# A nanobody interface on the RecR Toprim domain

A phenylalanine projecting from a helix marked the centre of the nanobody's site on the Toprim domain of Chloroflexus aurantiacus recombination protein RecR. All structures, and every gain, loss or preservation of binding, were computed rather than measured.

Target sequence: TKICVVEEPLDVLAIERTGAYRGLYHVLHGHIAPLEGIYREDLKIEELLARVRSEPVQEVILATNPNTEGEATAFLLLRDLAPLGVRVTRPARGLP

Starting nanobody (VHH): EVQLLESGGGEVQPGGSLRLSCAASGFTFSKYLVHWYRQAPGKQREWVSTIYSDRVPLYASSVKGRFTISRDNAKNTLYLQMSSLRAEDTAVYYCAKEIMSGDDLTLEYYWGQGTLVTVKP

Structure prediction before any mutation:
Amino acid sequence: TKICVVEEPLDVLAIERTGAYRGLYHVLHGHIAPLEGIYREDLKIEELLARVRSEPVQEVILATNPNTEGEATAFLLLRDLAPLGVRVTRPARGLP
Amino acid sequence: EVQLLESGGGEVQPGGSLRLSCAASGFTFSKYLVHWYRQAPGKQREWVSTIYSDRVPLYASSVKGRFTISRDNAKNTLYLQMSSLRAEDTAVYYCAKEIMSGDDLTLEYYWGQGTLVTVKP
């Protein structure tokens, strides 16, 4: 199983429109933004980790936006996911 | 070739401050996450802090509120301002740059040689 992690619900529609991905999604409902007061606790990160622990997840695709906040969010997720032994990937190109 | 050179280490009293620098070359500095790690004697290297090109800093819980990471892309330099230093902060501090491997993300890096920080009792 693969899980594609996105920042917002509309990102799911954008990826579905490409036709390039057939798998599950996890929506964080935001990104890390310390200047705006948005931290790890404000995102659906723990829910993602619980899914990865309890389901046969082979790959987590970090499809957060290709900007400062998206890269920081991806790195934070990588640090949480790597100990779980799951393959973690990030597309070279940004999301639609 | 990727090169990372740390400096600014030394001895300091508990409660003191120190500023580390990392001079980077061999890659487009502004396009990559850059990191500080540290390794205390007899322990594994541990993550300290990370910054992307636009100043969204990330910190390990053990240093949050005491350390400040920053970067100067014009000078290809990464910084770590350390304050309220404790004996547990004694370590060799390493600058790190990610290794690209297609789409796979790992916690593998190019490393500098390190700079020693000693917090004396």
């Amino acid at each position: 199983t693969k899980i594609c992690v996105v920042e917002e619900p509309l990102d799911v529609l954008a990826i579905e429109r490409t036709g390039a991905y057939r798998g599950l999604y996890h929506v964080l409902h935001g990104h890390i933004a310390p200047l705006e007061g948005i931290y790890r606790e404000d995102l659906k990160i723990e829910e993602l980790l619980a899914r990865v622990r309890s389901e046969p997840v082979q790959e987590v695709i970090l499809a957060t936006n290709p900007n400062t906040e998206g890269e920081a969010t991806a790195f934070l997720l990588l640090r949480d996911l790597a100990p779980l032994g799951v393959r973690v990937t990030r597309p070279a190109r940004g999301l639609p | 070739e990727v090169q990372l050179l740390e400096s600014g280490g030394g001895e300091v009293q508990p409660g003191g401050s120190l500023r580390l620098s990392c001079a980077a070359s061999g890659f487009t500095f502004s396009k990559y996450l850059v990191h500080w790690y540290r390794q205390a004697p007899g322990k594994q290297r541990e993550w300290v802090s990370t910054i992307y090109s636009d100043r969204v800093p990330l910190y390990a819980s053990s240093v949050k509120g005491r350390f400040t990471i920053s970067r100067d892309n014009a000078k290809n330099t990464l910084y770590l301002q350390m304050s309220s230093l404790r004996a547990e902060d004694t370590a060799v501090y390493y600058c790190a740059k990610e290794i690209m491997s297609g789409d796979d993300l790992t916690l593998e890096y190019y490393w500098g040689q390190g700079t020693l920080v000693t917090v004396k009792p």

Residues were numbered sequentially along each chain, not by an antibody scheme. In the starting model, binder L33, H35, W47, T50 and L58 surrounded that phenylalanine, F75. CDR2 lay against the helix near target T68 and A72, while CDR3 met target L78 and the strand and loop from R87 to R90. Each candidate was built from, and compared with, the best design so far, termed the reference.

## The strand edge and the helix face

Following D104E, the predicted affinity of the binder for the target increased. The CDR3 aspartate had formed a salt bridge with target R87, and the glutamate kept it while also packing against that arginine. Its extra methylene probably let the side chains lie together without sacrificing the charge pair. This candidate became the reference.

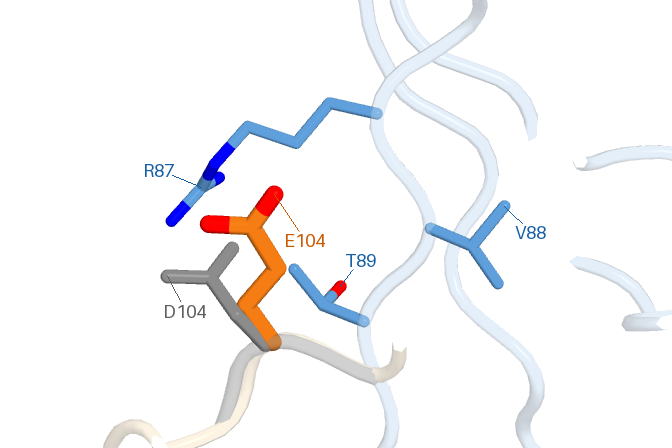
Binder edit D104E beside target R87, V88 and T89, with the old side chain gray, the new one orange and target residues blue. The close-ups each come from a single predicted structure, whose polar contacts are dashed; some don't hold up in repeat predictions, and the text doesn't count them.

With Y52D, the binder was expected to bind far less tightly. The CDR2 tyrosine had rested on target T68 and E71, whereas the candidate could not be placed reliably on the target. A short, acidic side chain plausibly gave up packing and was repelled by E71. The edit was dropped.

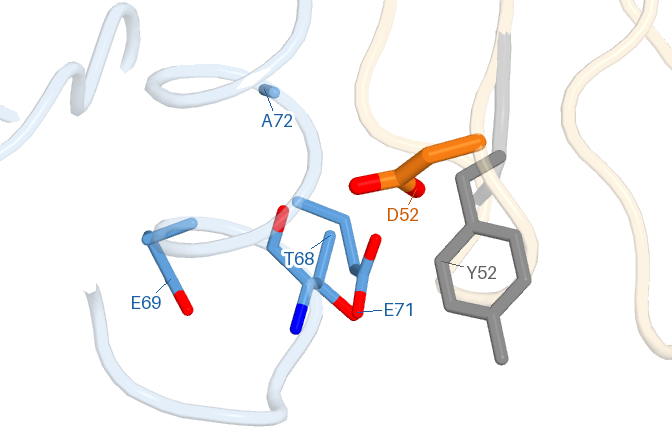
Y52D, laid onto the reference pose, near target T68, E69, E71 and A72.

The predicted effect of Y109I on binding was strongly negative. This CDR3 tyrosine had only grazed target F75, yet its replacement left the binding geometry uncertain. So slight a contact did not explain the loss, although the ring may have supported the shape of CDR3. The tyrosine was retained.

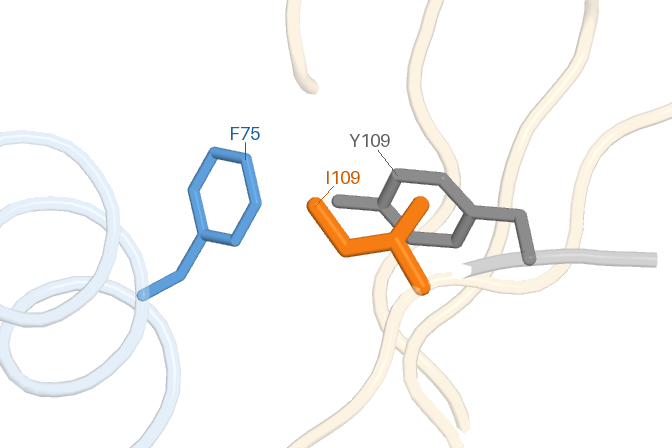
Y109I beside target F75.

The M100R candidate, built from the reference, was modelled as the stronger binder. Neither side chain at this CDR3 position held a persistent target contact in this comparison. Elsewhere, binder Y52 shifted from target T68 to A72 and F75, and binder L33 and T50 lost contact with F75. These shifts offered no clear cause for the gain. M100R joined D104E in the reference.

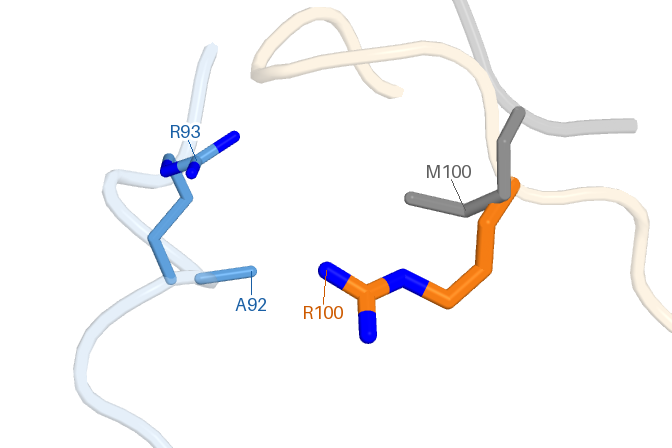
M100R with target A92 and R93.

L58Y made predicted binding much weaker. In the reference, this CDR2 leucine sat against A72 and L76 of the target helix; with tyrosine, no dependable arrangement of the complex emerged. The longer, rigid side chain and its hydroxyl may have been a poor match for this small nonpolar patch. The reference was unchanged.

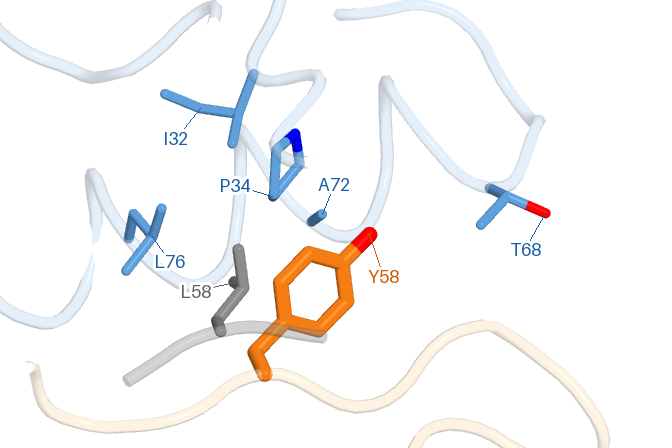
L58Y among target I32, P34, T68, A72 and L76.

Following L105F, the modelled complex was far more stable. The CDR3 leucine had contacted target L78, V88 and R90. Phenylalanine preserved those contacts and the backbone hydrogen bond to V88, and also reached target L62, A74, F75 and T89. The ring appeared to fill a largely hydrophobic pocket between helix and strands more completely. Binder L33 and T50 also regained target F75, and binder Y52 returned to target T68. The edit was carried forward.

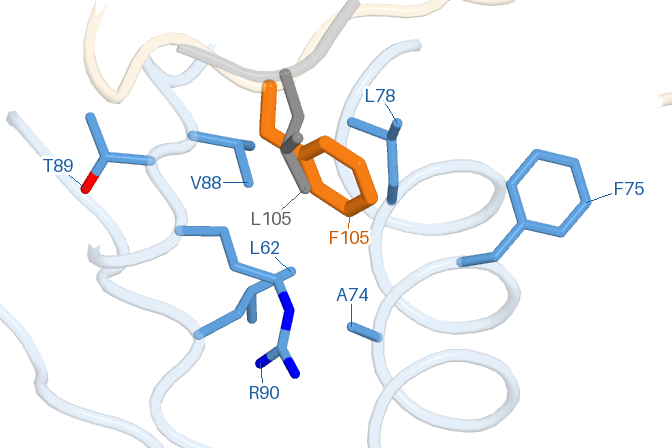
L105F among target L62, A74, F75, L78, V88, T89 and R90.

## CDR1 and CDR2 around target F75

Following Y52I, predicted affinity was maintained at about the reference level. Isoleucine kept the tyrosine's contacts with target T68 and E71 and added A72. Losses elsewhere included a hydrogen bond that binder R100 by then made to the backbone of target R90. Taken with Y52D, this suggested that position 52 needed uncharged packing bulk but not necessarily a ring. The reference kept tyrosine.

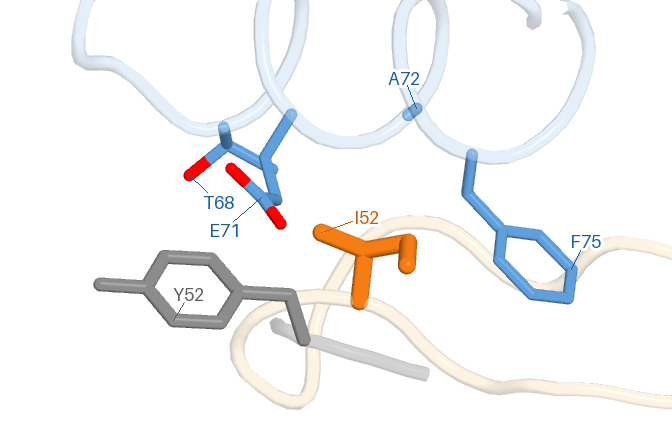
Y52I beside target T68, E71, A72 and F75.

With T50Y, the binder was expected to bind much less tightly. The CDR2 threonine had touched target F75. Tyrosine did too, and added packing and a backbone-directed hydrogen bond at target A72, but binder L33 lost its contact with F75. The ring may have crowded the residues around F75 at a cost that the new contacts could not repay. The edit was not kept.

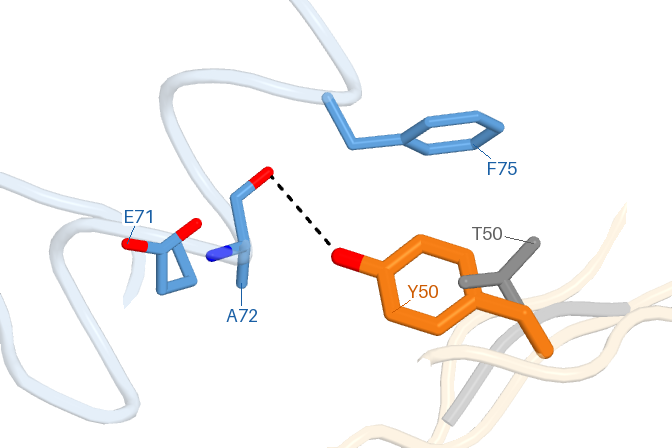
T50Y beside target E71, A72 and F75.

The computed effect of L33K on binding was strongly negative. The CDR1 leucine had packed against target F75, which the lysine scarcely reached. Binder T50 also lost F75, and hydrogen bonding to target T68 passed from binder S53 and R55 to D54. A flexible, charged side chain was probably a poor substitute for leucine's nonpolar surface against the ring. Leucine was retained.

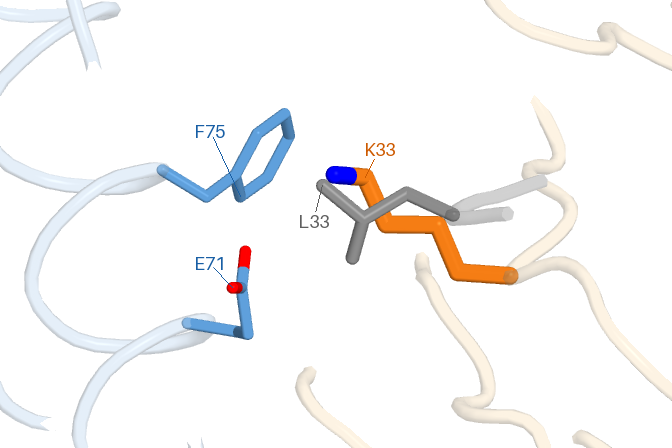
L33K beside target E71 and F75.

Built from the same reference, the Y32T candidate was predicted to be the weaker binder. Neither residue at this CDR1 position engaged the target consistently, although the hydrogen bond from binder S53 to target T68 disappeared. Direct contacts did not account for the result; the tyrosine may have helped to position neighbouring loops. The candidate was set aside.

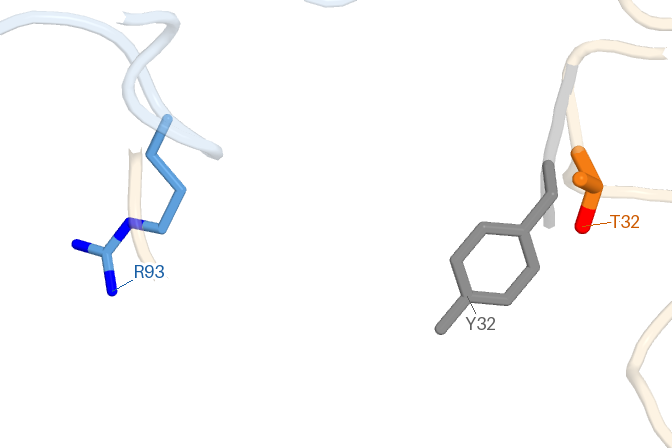
Y32T with target R93.

## The CDR3 pocket and the CDR2 rim

F105R made modelled binding weaker. Arginine kept the backbone hydrogen bond to target V88 and the contacts with L78 and R90, but gave up the ring's packing against L62, A74, F75, V88 and T89. As with leucine, incomplete filling of the pocket was a likely cause, here with a charge added to largely nonpolar surroundings. Phenylalanine stayed in the reference.

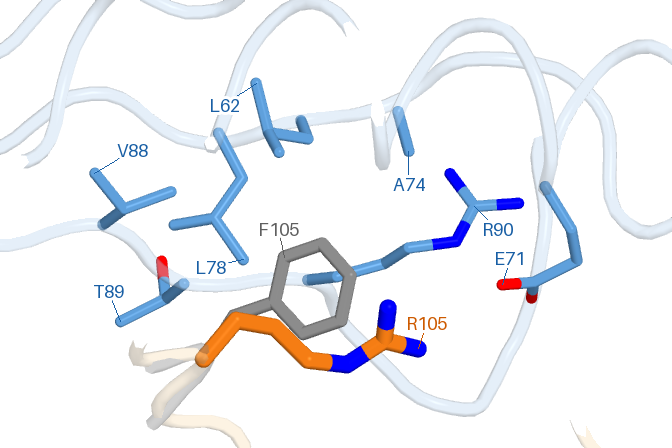
F105R among target L62, A74, L78, V88, T89 and R90.

Following V56F, the complex was predicted to be much less stable. The CDR2 valine had fitted against target P34, T68, E69 and A72, and phenylalanine extended this set to I32. However, binder S53 and R55 lost their hydrogen bonds to target T68, and R55 also lost its packing there. The rigid ring may have levered the loop out of position. The edit was discarded.

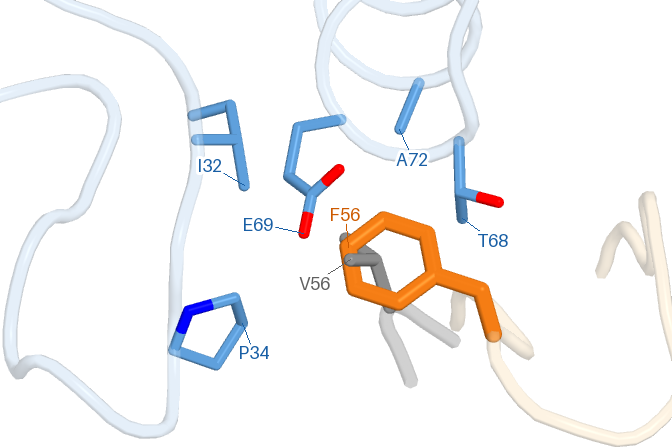
V56F among target I32, P34, T68, E69 and A72.

Following S53Q, computed affinity decreased relative to the reference. The CDR2 serine had both packed against target T68 and hydrogen-bonded to it, whereas glutamine made only marginal contact. Although glutamine can also form hydrogen bonds, its polar group probably lay too far from the backbone for so close a partner. Serine was retained.

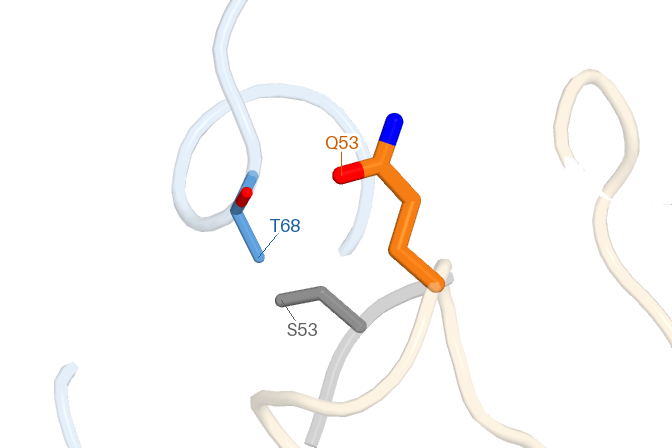
S53Q beside target T68.

## Along the target helix

With L107G, the binder was expected to bind far less tightly. The CDR3 leucine had covered target L78, R79 and A82, and glycine made no lasting contact. Binder F105 also lost touch with target L62 and A74. Removing the side chain thus seemed both to uncover part of the helix and to loosen the ring in the adjacent pocket, perhaps aided by glycine's flexibility. The reference stood.

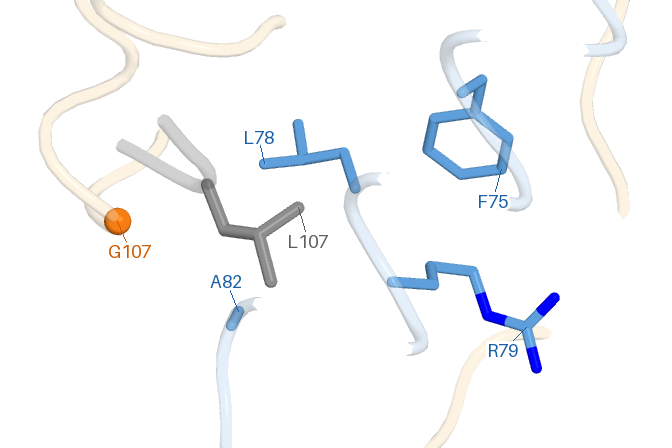
L107G beside target F75, L78, R79 and A82.

The modelled effect of T50F on binding was negative. Phenylalanine kept the threonine's contact with target F75 and added A72, but binder L33 lost F75 and binder R55 disengaged from target T68. Both aromatic replacements therefore pointed to limited room at position 50, with tyrosine's hydroxyl possibly accounting for its larger penalty. Threonine was kept.

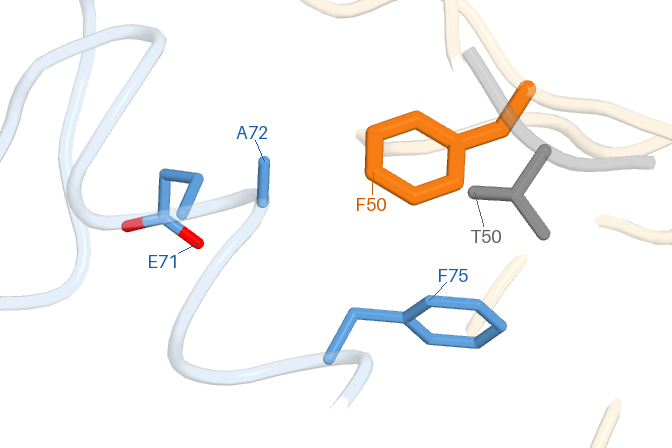
T50F beside target E71, A72 and F75.

H35P made predicted binding much weaker. The CDR1 histidine had lain against target F75, while proline had no stable target contact, and binder S53 and R55 lost their hydrogen bonds to target T68. Proline lacks a backbone amide hydrogen and may have distorted the underlying binder strand, so lost packing could not be separated from an effect on the fold. The edit was dropped.

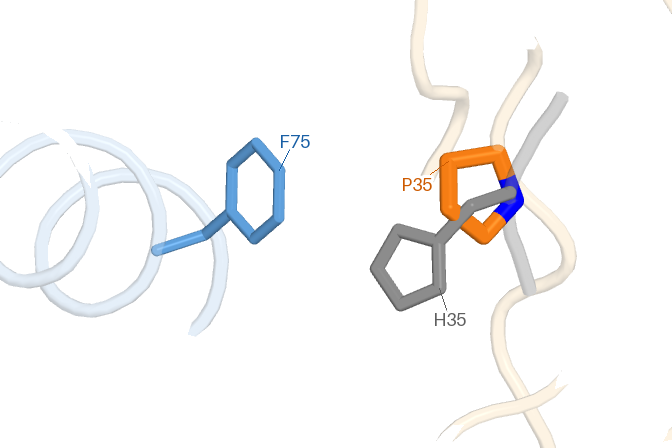
H35P beside target F75.

The V56M candidate was predicted to be neither clearly stronger nor weaker than the reference. Methionine kept the valine's contacts with target P34, T68, E69 and A72 and added I32. Phenylalanine had done the same, but methionine spared the neighbouring hydrogen bonds to T68. Extra bulk thus appeared tolerable when flexible, though of no evident benefit. Valine remained.

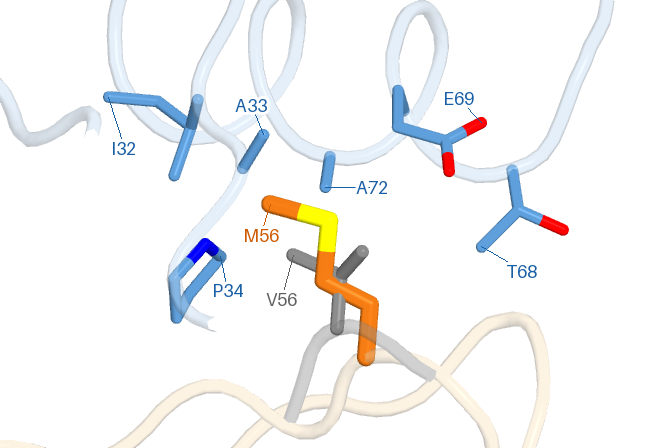
V56M among target I32, A33, P34, T68, E69 and A72.

## The whole interface

The best design overall carried M100R/D104E/L105F. It was predicted to bind far better than the starting nanobody, and its interface was modelled with confidence.

Final sequence: EVQLLESGGGEVQPGGSLRLSCAASGFTFSKYLVHWYRQAPGKQREWVSTIYSDRVPLYASSVKGRFTISRDNAKNTLYLQMSSLRAEDTAVYYCAKEIRSGDEFTLEYYWGQGTLVTVKP

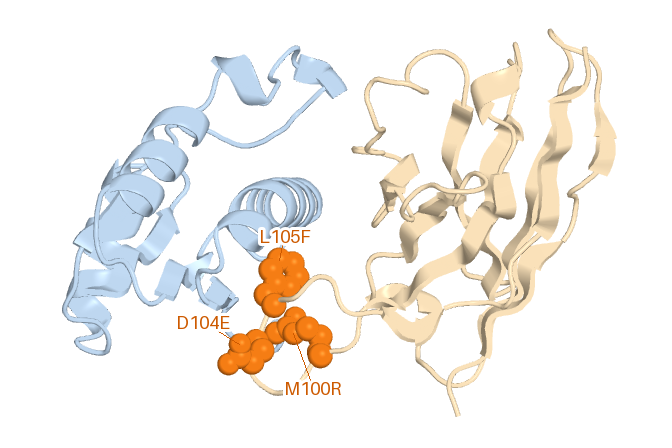
The final complex, with the target pale blue, the binder pale orange and the side chains of M100R/D104E/L105F as orange spheres.

The predictions favored a binder that filled the pocket between the target's helix and strands with phenylalanine at 105, backed by leucine at 107. Alongside it, they favored CDR3 backbone pairing with target V88 and R90, and glutamate at 104 against target R87. Binder R100, Y109 and Y32 were also preferred, for reasons that direct contacts did not settle.

Around target F75, the models favored close, mostly nonpolar packing from binder L33, H35, W47 and a compact T50, with L58 on the adjoining helix surface. Near target T68, they favored tyrosine or isoleucine at 52, a short hydrogen-bonding serine at 53, and valine or methionine at 56. In the final model, binder R55 also hydrogen-bonded to T68 and formed a salt bridge with target E69.

The predictions disfavored the charged replacements tried at binder positions 33, 52 and 105, proline at 35, glycine at 107, and aromatic rings at 50, 56 and 58. A larger side chain was favored in the pocket, but not where its extra contacts came with the loss of neighbouring ones on the helix.